# Reading a minibinder interface, replacement by replacement

The target is a rhodanese domain-containing protein from Paracoccaceae.

Target sequence: MMVDQKASFVKDVTEVAAASKLGDYEIIDARSPGRFRGEEDEPREGLRKGHIPNSKNVFFKSLLNDDQTFKNISELKQIFHSAGIDMSKPAITTCGSGVTAAVLNLGLELIGKTDHSLYDGSWTEWGMSPILPIATGDKK

Starting minibinder: SKDMRVKRRLFNLGRQPKAAIDKFRRMRKEEGKEPSDDDEEYRDFKLLLRLMDEALNERLKLISSESIRQEVRSFFESVQ

Folding the sequences together gives this model.
């Protein structure tokens, strides 16, 4: 069986920077709203606060019931819709270090959206860069 | 067929997080970090694995062929 290459599921910083600038992907950030808005301290020294410009926030825990199971399909669709995610665009997920972004990828696959990938460098890579742009608050 | 369409989506469900799983394990090994339930990153990683299994179990019900169901189960075991 031919296995899809890992590179087709993973975006690097150059690809994400282009997507952020062009707006041709939905960039979906799995971190808490406070970290997304730049209102919480980052645990790593030198790690800037905020989010990737033009990204949107879907906290990964919002996809889960209190018992840490996935919400049903109708609820999952509503969460992505309420966050303003345009399902006609391919998606790139991100988070702090890559793991919780994958929970978003699972959620997207469950609702039938198959054109999604993961930025595994995530905020650890982006926020440590001295030159990549950063947005704060609820702004793009 | 229907079973084959569901199988393909389940393969994607298991393969999509594989990159994150492989990276997490590699980074933990390189950093010399041991598994610990006090470690938030490790707890999130275990949650990811459990959510993969949950999604598998729900979607497996859509496959009528036992042979195909077993193929999918074996794949999920190999990814994790």
């Amino acid at each position: 069986m031919m296995v899809d290459q890992k590179a087709s599921f993973v975006k690097d910083v150059t690809e994400v920077a282009a997507a952020s600038k062009l707006g041709d992907y939905e960039i979906i950030d799995a971190r808490s709203p406070g970290r997304f808005r730049g209102e919480e301290d980052e645990p790593r020294e030198g790690l800037r606060k905020g989010h990737i410009p033009n990204s949107k926030n879907v906290f990964f825990k919002s996809l889960l019931n209190d018992d840490q199971t996935f919400k049903n399909i109708s609820e999952l669709k509503q969460i992505f819709h309420s966050a303003g995610i345009d399902m006609s665009k391919p998606a790139i997920t991100t988070c702090g270090s890559g793991v919780t972004a994958a929970v978003l990828n699972l959620g997207l696959e469950l609702i039938g959206k198959t054109d999604h990938s993961l930025y595994d460098g995530s905020w650890t890579e982006w926020g440590m860069s001295p030159i990549l742009p950063i947005a704060t608050g609820d702004k793009k | 067929s229907k079973d084959m369409r569901v199988k393909r989506r389940l393969f994607n469900l298991g393969r999509q997080p594989k990159a994150a799983i492989d990276k997490f394990r590699r980074m933990r090994k390189e950093e010399g970090k041991e598994p610990s339930d006090d470690d938030e990153e490790y707890r999130d990683f275990k949650l990811l694995l459990r959510l993969m299994d949950e999604a598998l179990n729900e979607r497996l019900k859509l496959i009528s062929s036992e042979s195909i169901r077993q193929e999918v189960r074996s794949f999920f075991e190999s990814v994790q």

Every structure and binding outcome here is a computed prediction, and nothing has been measured.

## Around target Phe9 and Phe70

Q: Trial 1. Judge the binder carrying p.Arg15Leu and p.Leu51Phe: does predicted binding drop?

A: Yes, it drops. On the binder's helix 1, Leu15 rests against target Phe9 as arginine did. On helix 2, Phe51 keeps leucine's contacts with target Leu64, Phe70 and Val103 and adds Gln68 and Thr69, but binder Arg50 loses hold of target Gln68. The ring may crowd this site, though the pair cannot separate the two effects. The starting design remains the running best.

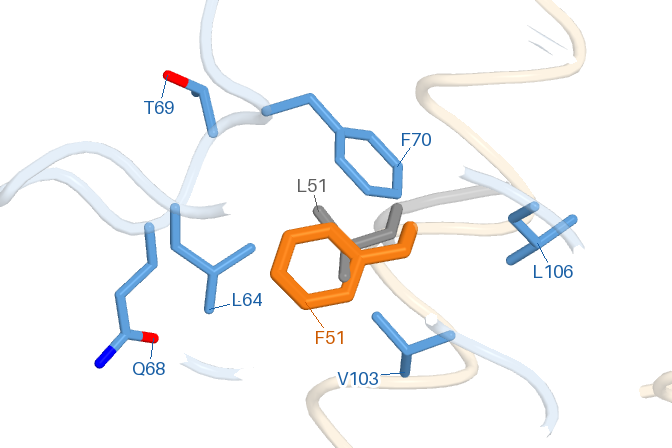
The p.Leu51Phe site among target Leu64, Phe70 and Val103, with the old side chain gray, the new one orange and target residues blue. Each close-up shows one of several predicted models, with close polar atoms joined by dashes; a bond that most other predictions lack is treated as absent in the text.

Q: Trial 2. Does predicted binding survive p.Arg50Phe and p.Met52Arg intact?

A: No, it weakens sharply, and the complex cannot be modelled reliably. Both positions are on helix 2, where Arg50 hydrogen-bonded to the backbone of target Gln68 and Met52 lay against target Leu106. Putting a charge against that leucine could be costly, but either replacement may be responsible. Neither is kept.

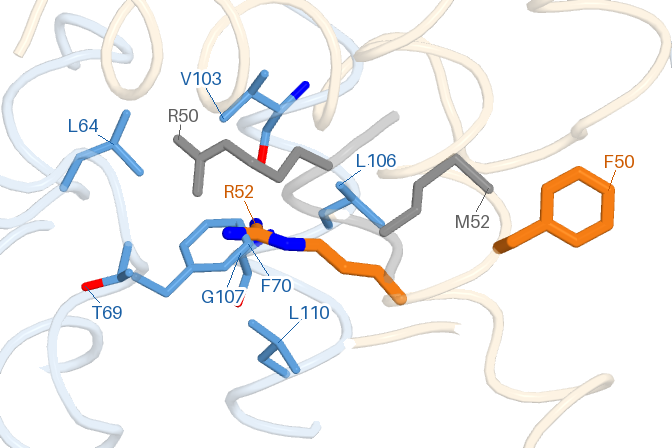
The p.Arg50Phe and p.Met52Arg variant laid onto the earlier pose, near target Phe70, Val103 and Leu106.

Q: Trial 3. So if I introduce p.Gln16Leu and p.Ala55Ser, does modelled binding go down?

A: Yes, it drops. Leu16 on helix 1 keeps glutamine's contact with target Phe9 but loses His116. Ser55 on helix 2 only grazes target Leu110, as alanine did, and now Phe70 too, while binder Glu54 loses its bond to that phenylalanine's backbone. Losing an amide at 16 or adding a hydroxyl among nonpolar groups at 55 could each hurt. The running best stands.

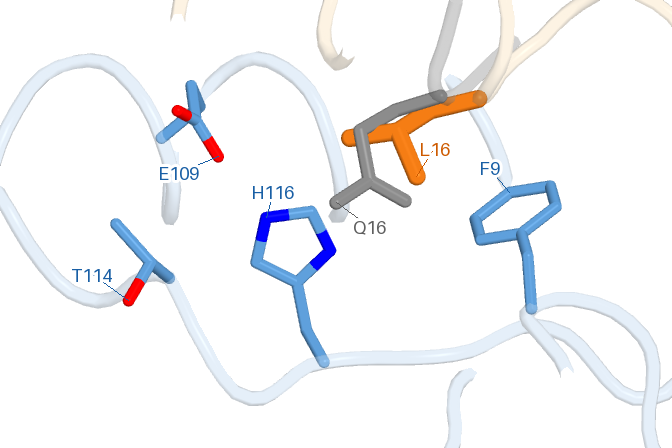
The p.Gln16Leu site with target Phe9, Glu109, Thr114 and His116.

Q: Trial 4. What does p.Arg15Glu do to the binder's predicted affinity?

A: Nothing meaningful; it holds steady. Glutamate leans on target Phe9 just as arginine did. Since reversing the charge matters so little, the contact probably relies on the side chain's carbon stem. Arg15 stays.

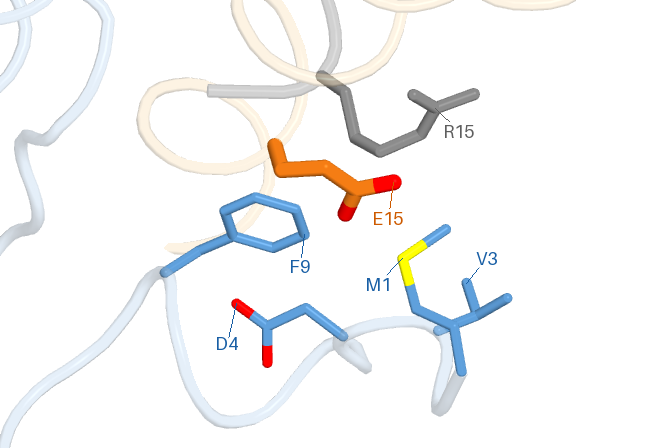
The p.Arg15Glu site with target Met1, Val3, Asp4 and Phe9.

## The edges of the interface

Q: Trial 5. Judge the variant with p.Ala19Trp and p.Lys23His: does predicted binding drop?

A: Yes, it drops. On helix 1, Ala19 only brushed target Val10, whereas Trp19 reaches Gly98 and Val99. However, the shorter His23 gives up lysine's hydrogen bond to the backbone of target Asp120, and binder Phe24 loses target Val99. The indole may be displacing an existing contact, although the missing lysine bond is an equally plausible cause. Both replacements are discarded.

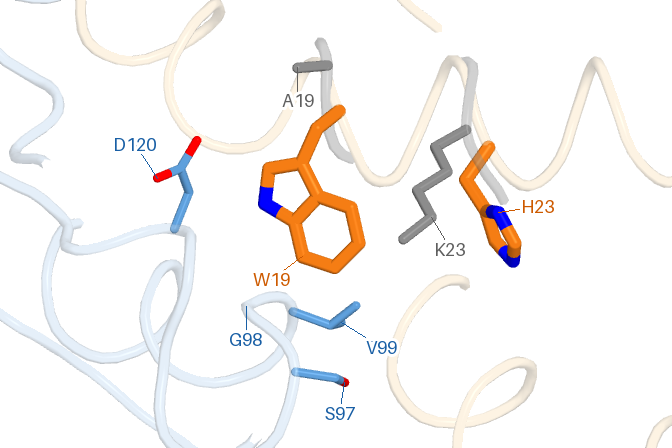
The p.Ala19Trp and p.Lys23His sites near target Gly98, Val99 and Asp120, with the old binder laid onto the new pose.

Q: Trial 6. Does predicted binding survive p.Arg9Asn and p.Arg50Leu intact?

A: Yes, and it improves. On helix 1, Arg9 only skimmed target Glu109 and Gly112, while the compact Asn9 settles against Thr114. On helix 2, Leu50 surrenders arginine's bond to target Gln68 and has no lasting contact. Elsewhere, binder Pro17 meets target Ala102 and binder Ala55 meets target Leu106. Shedding two long, charged side chains may let the helices seat better, but neither replacement can be credited alone. This variant becomes the running best.

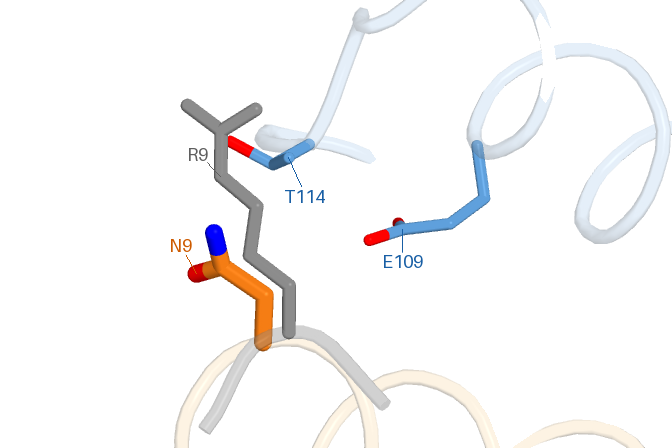
The p.Arg9Asn site near target Glu109 and Thr114, with the old binder laid onto the new pose.

Q: Trial 7. So if I introduce p.Glu54Gln and p.Arg59Gln, does modelled binding go down?

A: No, it holds steady. On helix 2, Gln54 keeps glutamate's hydrogen bond to the backbone of target Phe70 and adds one to that of Gln68. Gln59 has only a faint touch on target Glu109 and Leu110, where arginine lay against Leu110. Neither charge seems essential, and the running best is unchanged.

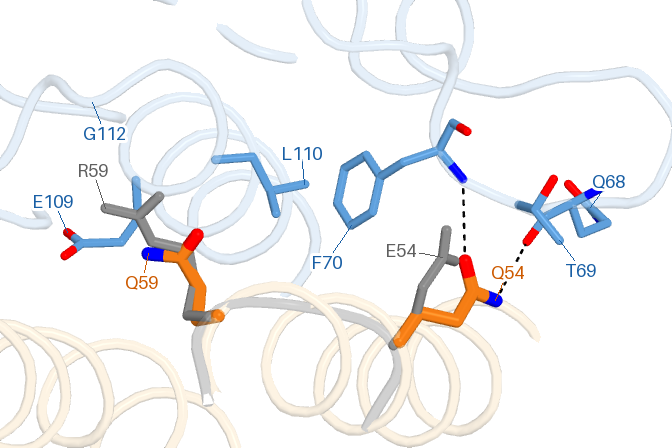
The p.Glu54Gln and p.Arg59Gln sites with target Gln68, Phe70, Glu109 and Leu110.

## Along the target helix from Val99 to Leu110

Q: Trial 8. What does p.Leu51Phe alone do to predicted affinity?

A: It lowers it greatly, leaving no trustworthy model of the complex. Leu51 fits among target Leu64, Phe70 and Val103. Phenylalanine is also hydrophobic, so the likely problem is its larger, rigid shape. That agrees with trial 1, where the same replacement accompanied a smaller predicted loss in a different background. Leu51 stays.

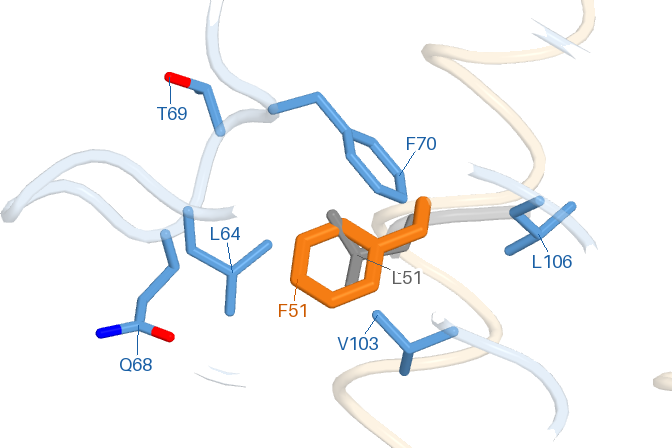
The p.Leu51Phe site with target Leu64, Thr69, Phe70, Val103 and Leu106.

Q: Trial 9. Judge the variant with p.Gln16Asn and p.Ala55Val: does predicted binding drop?

A: Yes, steeply. In the running best, Gln16 touches target Phe9, Asn105, Ser117 and Leu118 and hydrogen-bonds to both the backbone and side chain of His116. Asparagine, one carbon shorter, loses Phe9 and the backbone bond. Val55 adds target Phe70 to alanine's contacts with Leu106 and Leu110, but its branched side chain may wedge the helix away. As in trial 3, positions 16 and 55 change together, so the cause is unresolved. Neither replacement is kept.

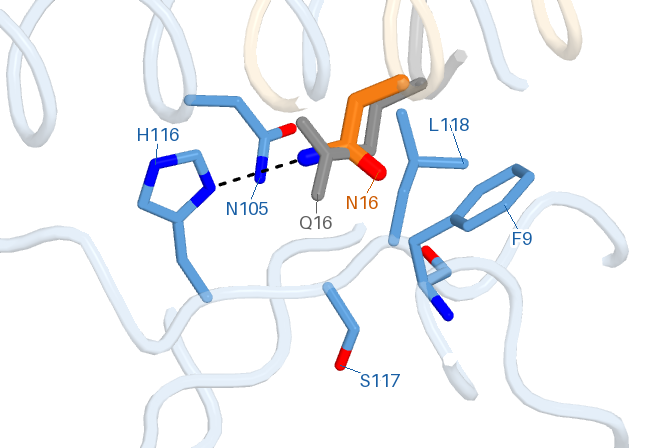
The p.Gln16Asn site with target Phe9, Asn105, His116, Ser117 and Leu118.

Q: Trial 10. Does predicted binding survive p.Arg8Trp and p.Leu48Val intact?

A: No, it weakens greatly. Position 8 on helix 1 makes no lasting contact with either side chain. On helix 2, Leu48 spans target Val99 and Ala102, whereas valine reaches only Val99. A gap in the hydrophobic contact is the more direct explanation, though tryptophan could affect the binder's own fold. The running best stands.

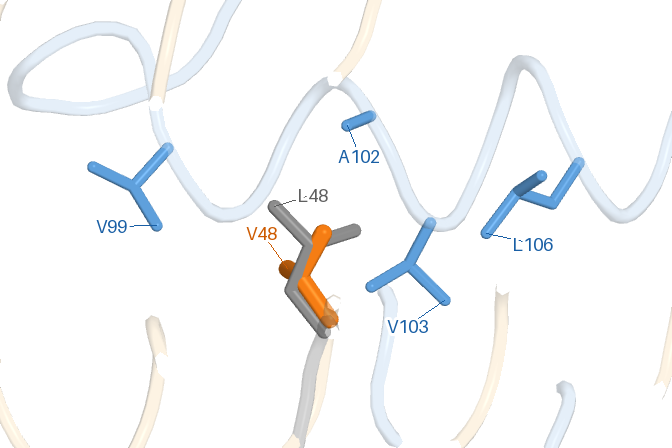
The p.Leu48Val site with target Val99, Ala102, Val103 and Leu106.

Q: Trial 11. So if I introduce p.Glu54Asn and p.Glu58Leu, does modelled binding go down?

A: Yes, it falls a long way, and the binder's placement becomes uncertain. On helix 2, Glu54 lay against target Thr69 and Phe70, bonding to the latter's backbone, and Glu58 touched target Leu110. Asparagine suits helices less well than glutamate, and leucine changes the polarity at 58, but without reliable new contacts these are guesses. Both glutamates stay.

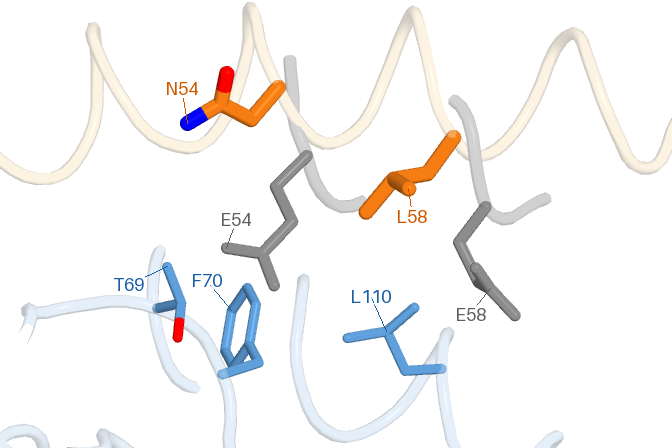
The p.Glu54Asn and p.Glu58Leu variant laid onto the earlier pose, beside target Thr69, Phe70 and Leu110.

Q: Trial 12. What does p.Pro17Gln do to predicted affinity?

A: It raises it. Pro17 on helix 1 simply touched target Ala102. Glutamine hydrogen-bonds to that residue's backbone and lies along target Leu106, while binder Leu48 gains target Val103 and binder Leu51 gains target Thr69. Glutamine offers a donor that proline lacks and also restores a backbone NH, so both the new bond and a more relaxed helix may contribute. This variant becomes the running best.

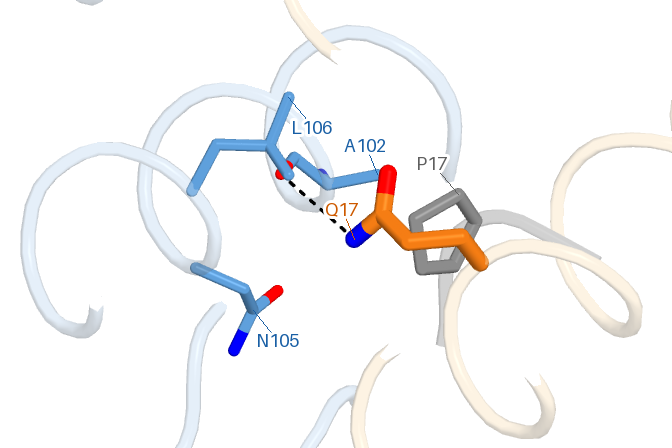
The p.Pro17Gln site with target Ala102, Asn105 and Leu106.

## Near target Phe70, Glu109 and Leu110

Q: Trial 13. Judge the p.Glu54Leu variant: does predicted binding drop?

A: No, it holds steady. Leucine keeps the contact with target Thr69 but loses Phe70, including the backbone hydrogen bond. That bond therefore appears dispensable, and its loss alone is unlikely to explain trial 11. Glu54 is retained.

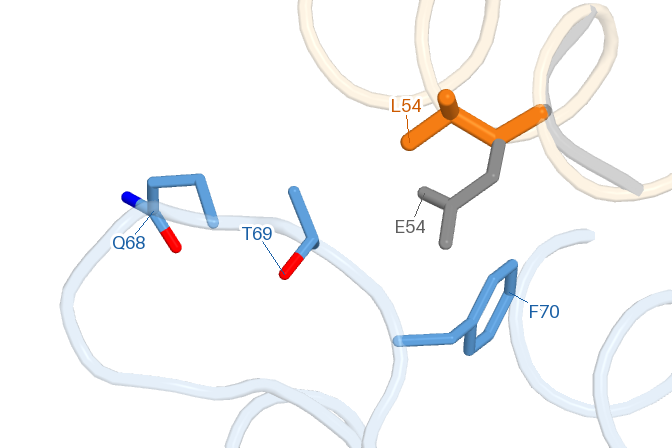
The p.Glu54Leu site with target Gln68, Thr69 and Phe70.

Q: Trial 14. Does predicted binding survive p.Leu13Asn and p.Ala19Ser intact?

A: No, it weakens severely, and no dependable binding arrangement emerges. On helix 1, Leu13 lay against target Leu106 and Glu109, while Ala19 only brushed target Val10. Replacing a well-seated hydrocarbon with a polar amide makes position 13 the stronger suspect, although both new residues also favor helices less. Neither is kept.

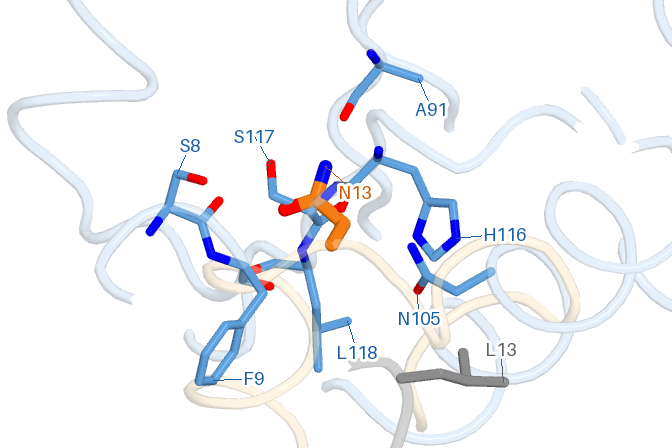
The p.Leu13Asn variant laid onto the earlier pose, with target Phe9, Asn105, His116 and Leu118.

Q: Trial 15. So if I introduce p.Arg59Gln alone, does modelled binding go down?

A: No, it stays level. In the running best, Arg59 hydrogen-bonds to the backbone of target Glu109 and rests on Glu109 and Leu110. Glutamine reproduces all of this. A backbone carbonyl can accept a neutral donor, which may explain why the charge is unnecessary. Arg59 stays.

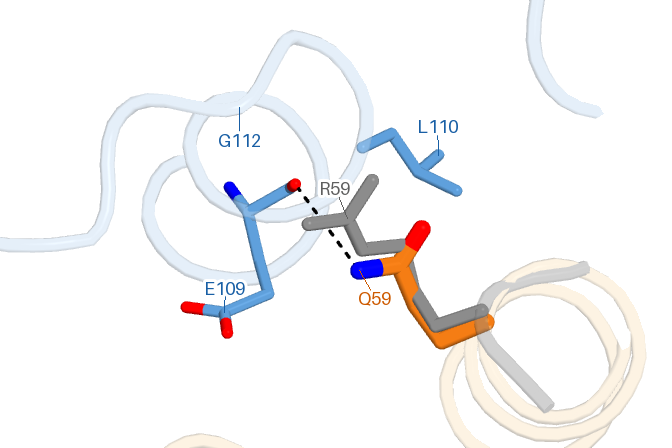
The p.Arg59Gln site with target Glu109, Leu110 and Gly112.

Q: Trial 16. What do p.Asp44Asn and p.Glu54Tyr do to predicted affinity?

A: Nothing meaningful. On helix 2, Asn44 touches target Thr100 as the similarly shaped aspartate did. Tyr54 trades target Thr69 and the backbone bond for ring contacts with Phe70 and Leu110, while binder Arg59 loses target Leu110. Position 54 seems to have room for quite different side chains. The running best is unchanged.

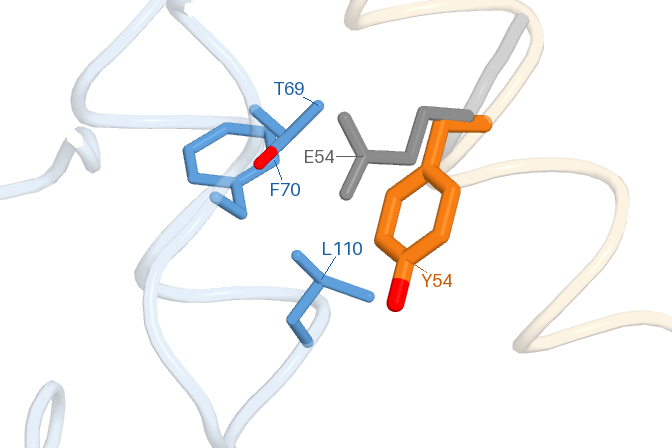
The p.Glu54Tyr site with target Thr69, Phe70 and Leu110.

## Helix 1 and the target's N-terminal region

Q: Trial 17. Judge the variant with p.Ala19Tyr and p.Phe24Val: does predicted binding drop?

A: No, it holds steady. Tyr19 makes fuller contact with target Val10 than alanine did and hydrogen-bonds to target Asp120. Binder Lys23 no longer rests against that aspartate, and Val24 still meets target Val99 as phenylalanine did. Gains and losses may cancel, and bulk at 19 is evidently not always harmful. Neither replacement is carried forward.

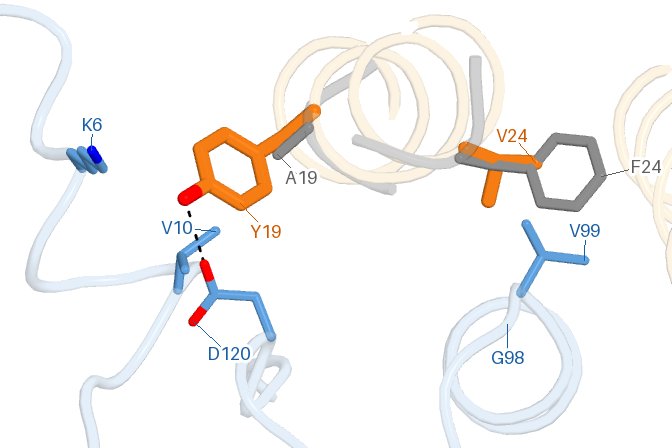
The p.Ala19Tyr and p.Phe24Val sites with target Val10, Val99 and Asp120.

Q: Trial 18. Does predicted binding survive p.Asn12Lys intact?

A: Yes, intact. Asn12 only grazed target Phe9, whereas the longer lysine lies against it and hydrogen-bonds to the backbone of target Thr114. The added contacts bring no clear gain, perhaps because pinning a flexible side chain has its own cost. Asn12 stays.

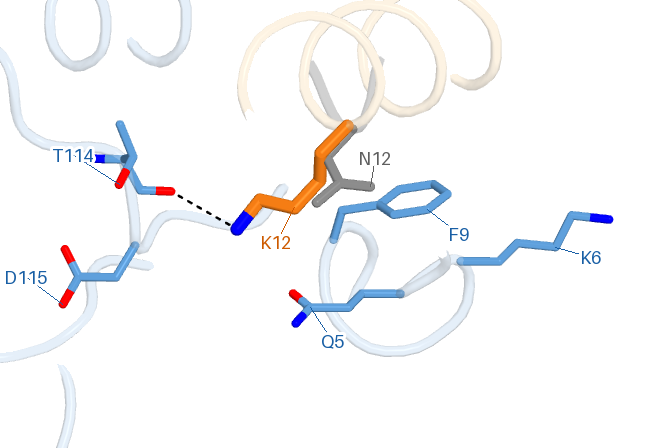
The p.Asn12Lys site with target Phe9, Thr114 and Asp115.

Q: Trial 19. So if I introduce p.Arg15Tyr, does modelled binding go down?

A: No, it is about the same. Tyrosine rests on target Phe9, as arginine, leucine and glutamate have all done. This contact seems to ask for some nonpolar surface without rewarding an aromatic ring. The running best stands.

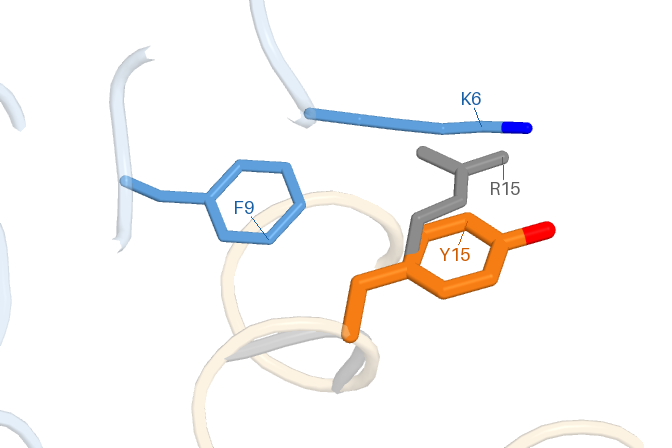
The p.Arg15Tyr site with target Lys6 and Phe9.

## The interface as a whole

The best design overall comes from trial 12 and carries p.Arg9Asn, p.Pro17Gln and p.Arg50Leu. It is predicted to bind far better than the starting design, with a confidently modelled interface.

Final minibinder: SKDMRVKRNLFNLGRQQKAAIDKFRRMRKEEGKEPSDDDEEYRDFKLLLLLMDEALNERLKLISSESIRQEVRSFFESVQ

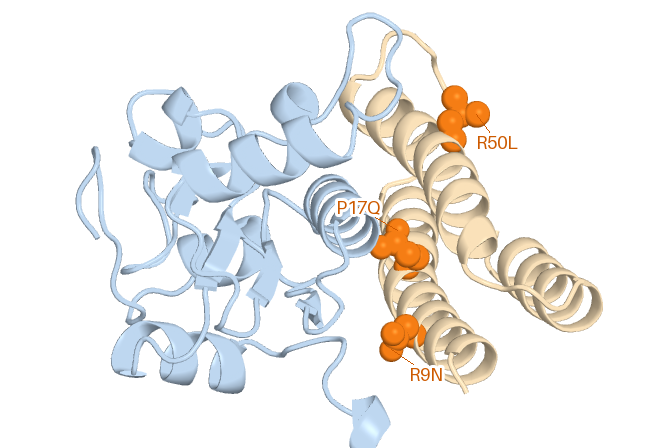
The whole final complex, with the target pale blue, the binder pale orange and side chains that differ from the start as orange spheres.

The predictions favor a closely fitted aliphatic center. Binder Leu51 sits among target Leu64, Phe70 and Val103, and binder Leu48 covers target Val99, Ala102 and Val103. Binder Leu13, Met52 and the small Ala55 gather around target Leu106. The evidence is clearest for Leu51, since the others change only in pairs.

Beside that center, the predictions favor polar side chains long enough to reach the target's backbone: Gln17 bonding to target Ala102, and probably Gln16 bonding to target Phe9 and His116. Binder Lys23, which bonds to target Asp120, may also be worth keeping. Asn9 and Leu50 are favored together over the original arginines.

The edges allow more freedom. Binder positions 12, 15, 44, 54 and 59 each accept at least one alternative, and extra contacts there bring no clear predicted benefit. The models argue against phenylalanine at 51 and prefer glutamine to proline at 17. More tentatively, they advise against shortening 16 or 48, making 13 polar, charging 52, enlarging 55, or combining asparagine at 54 with leucine at 58.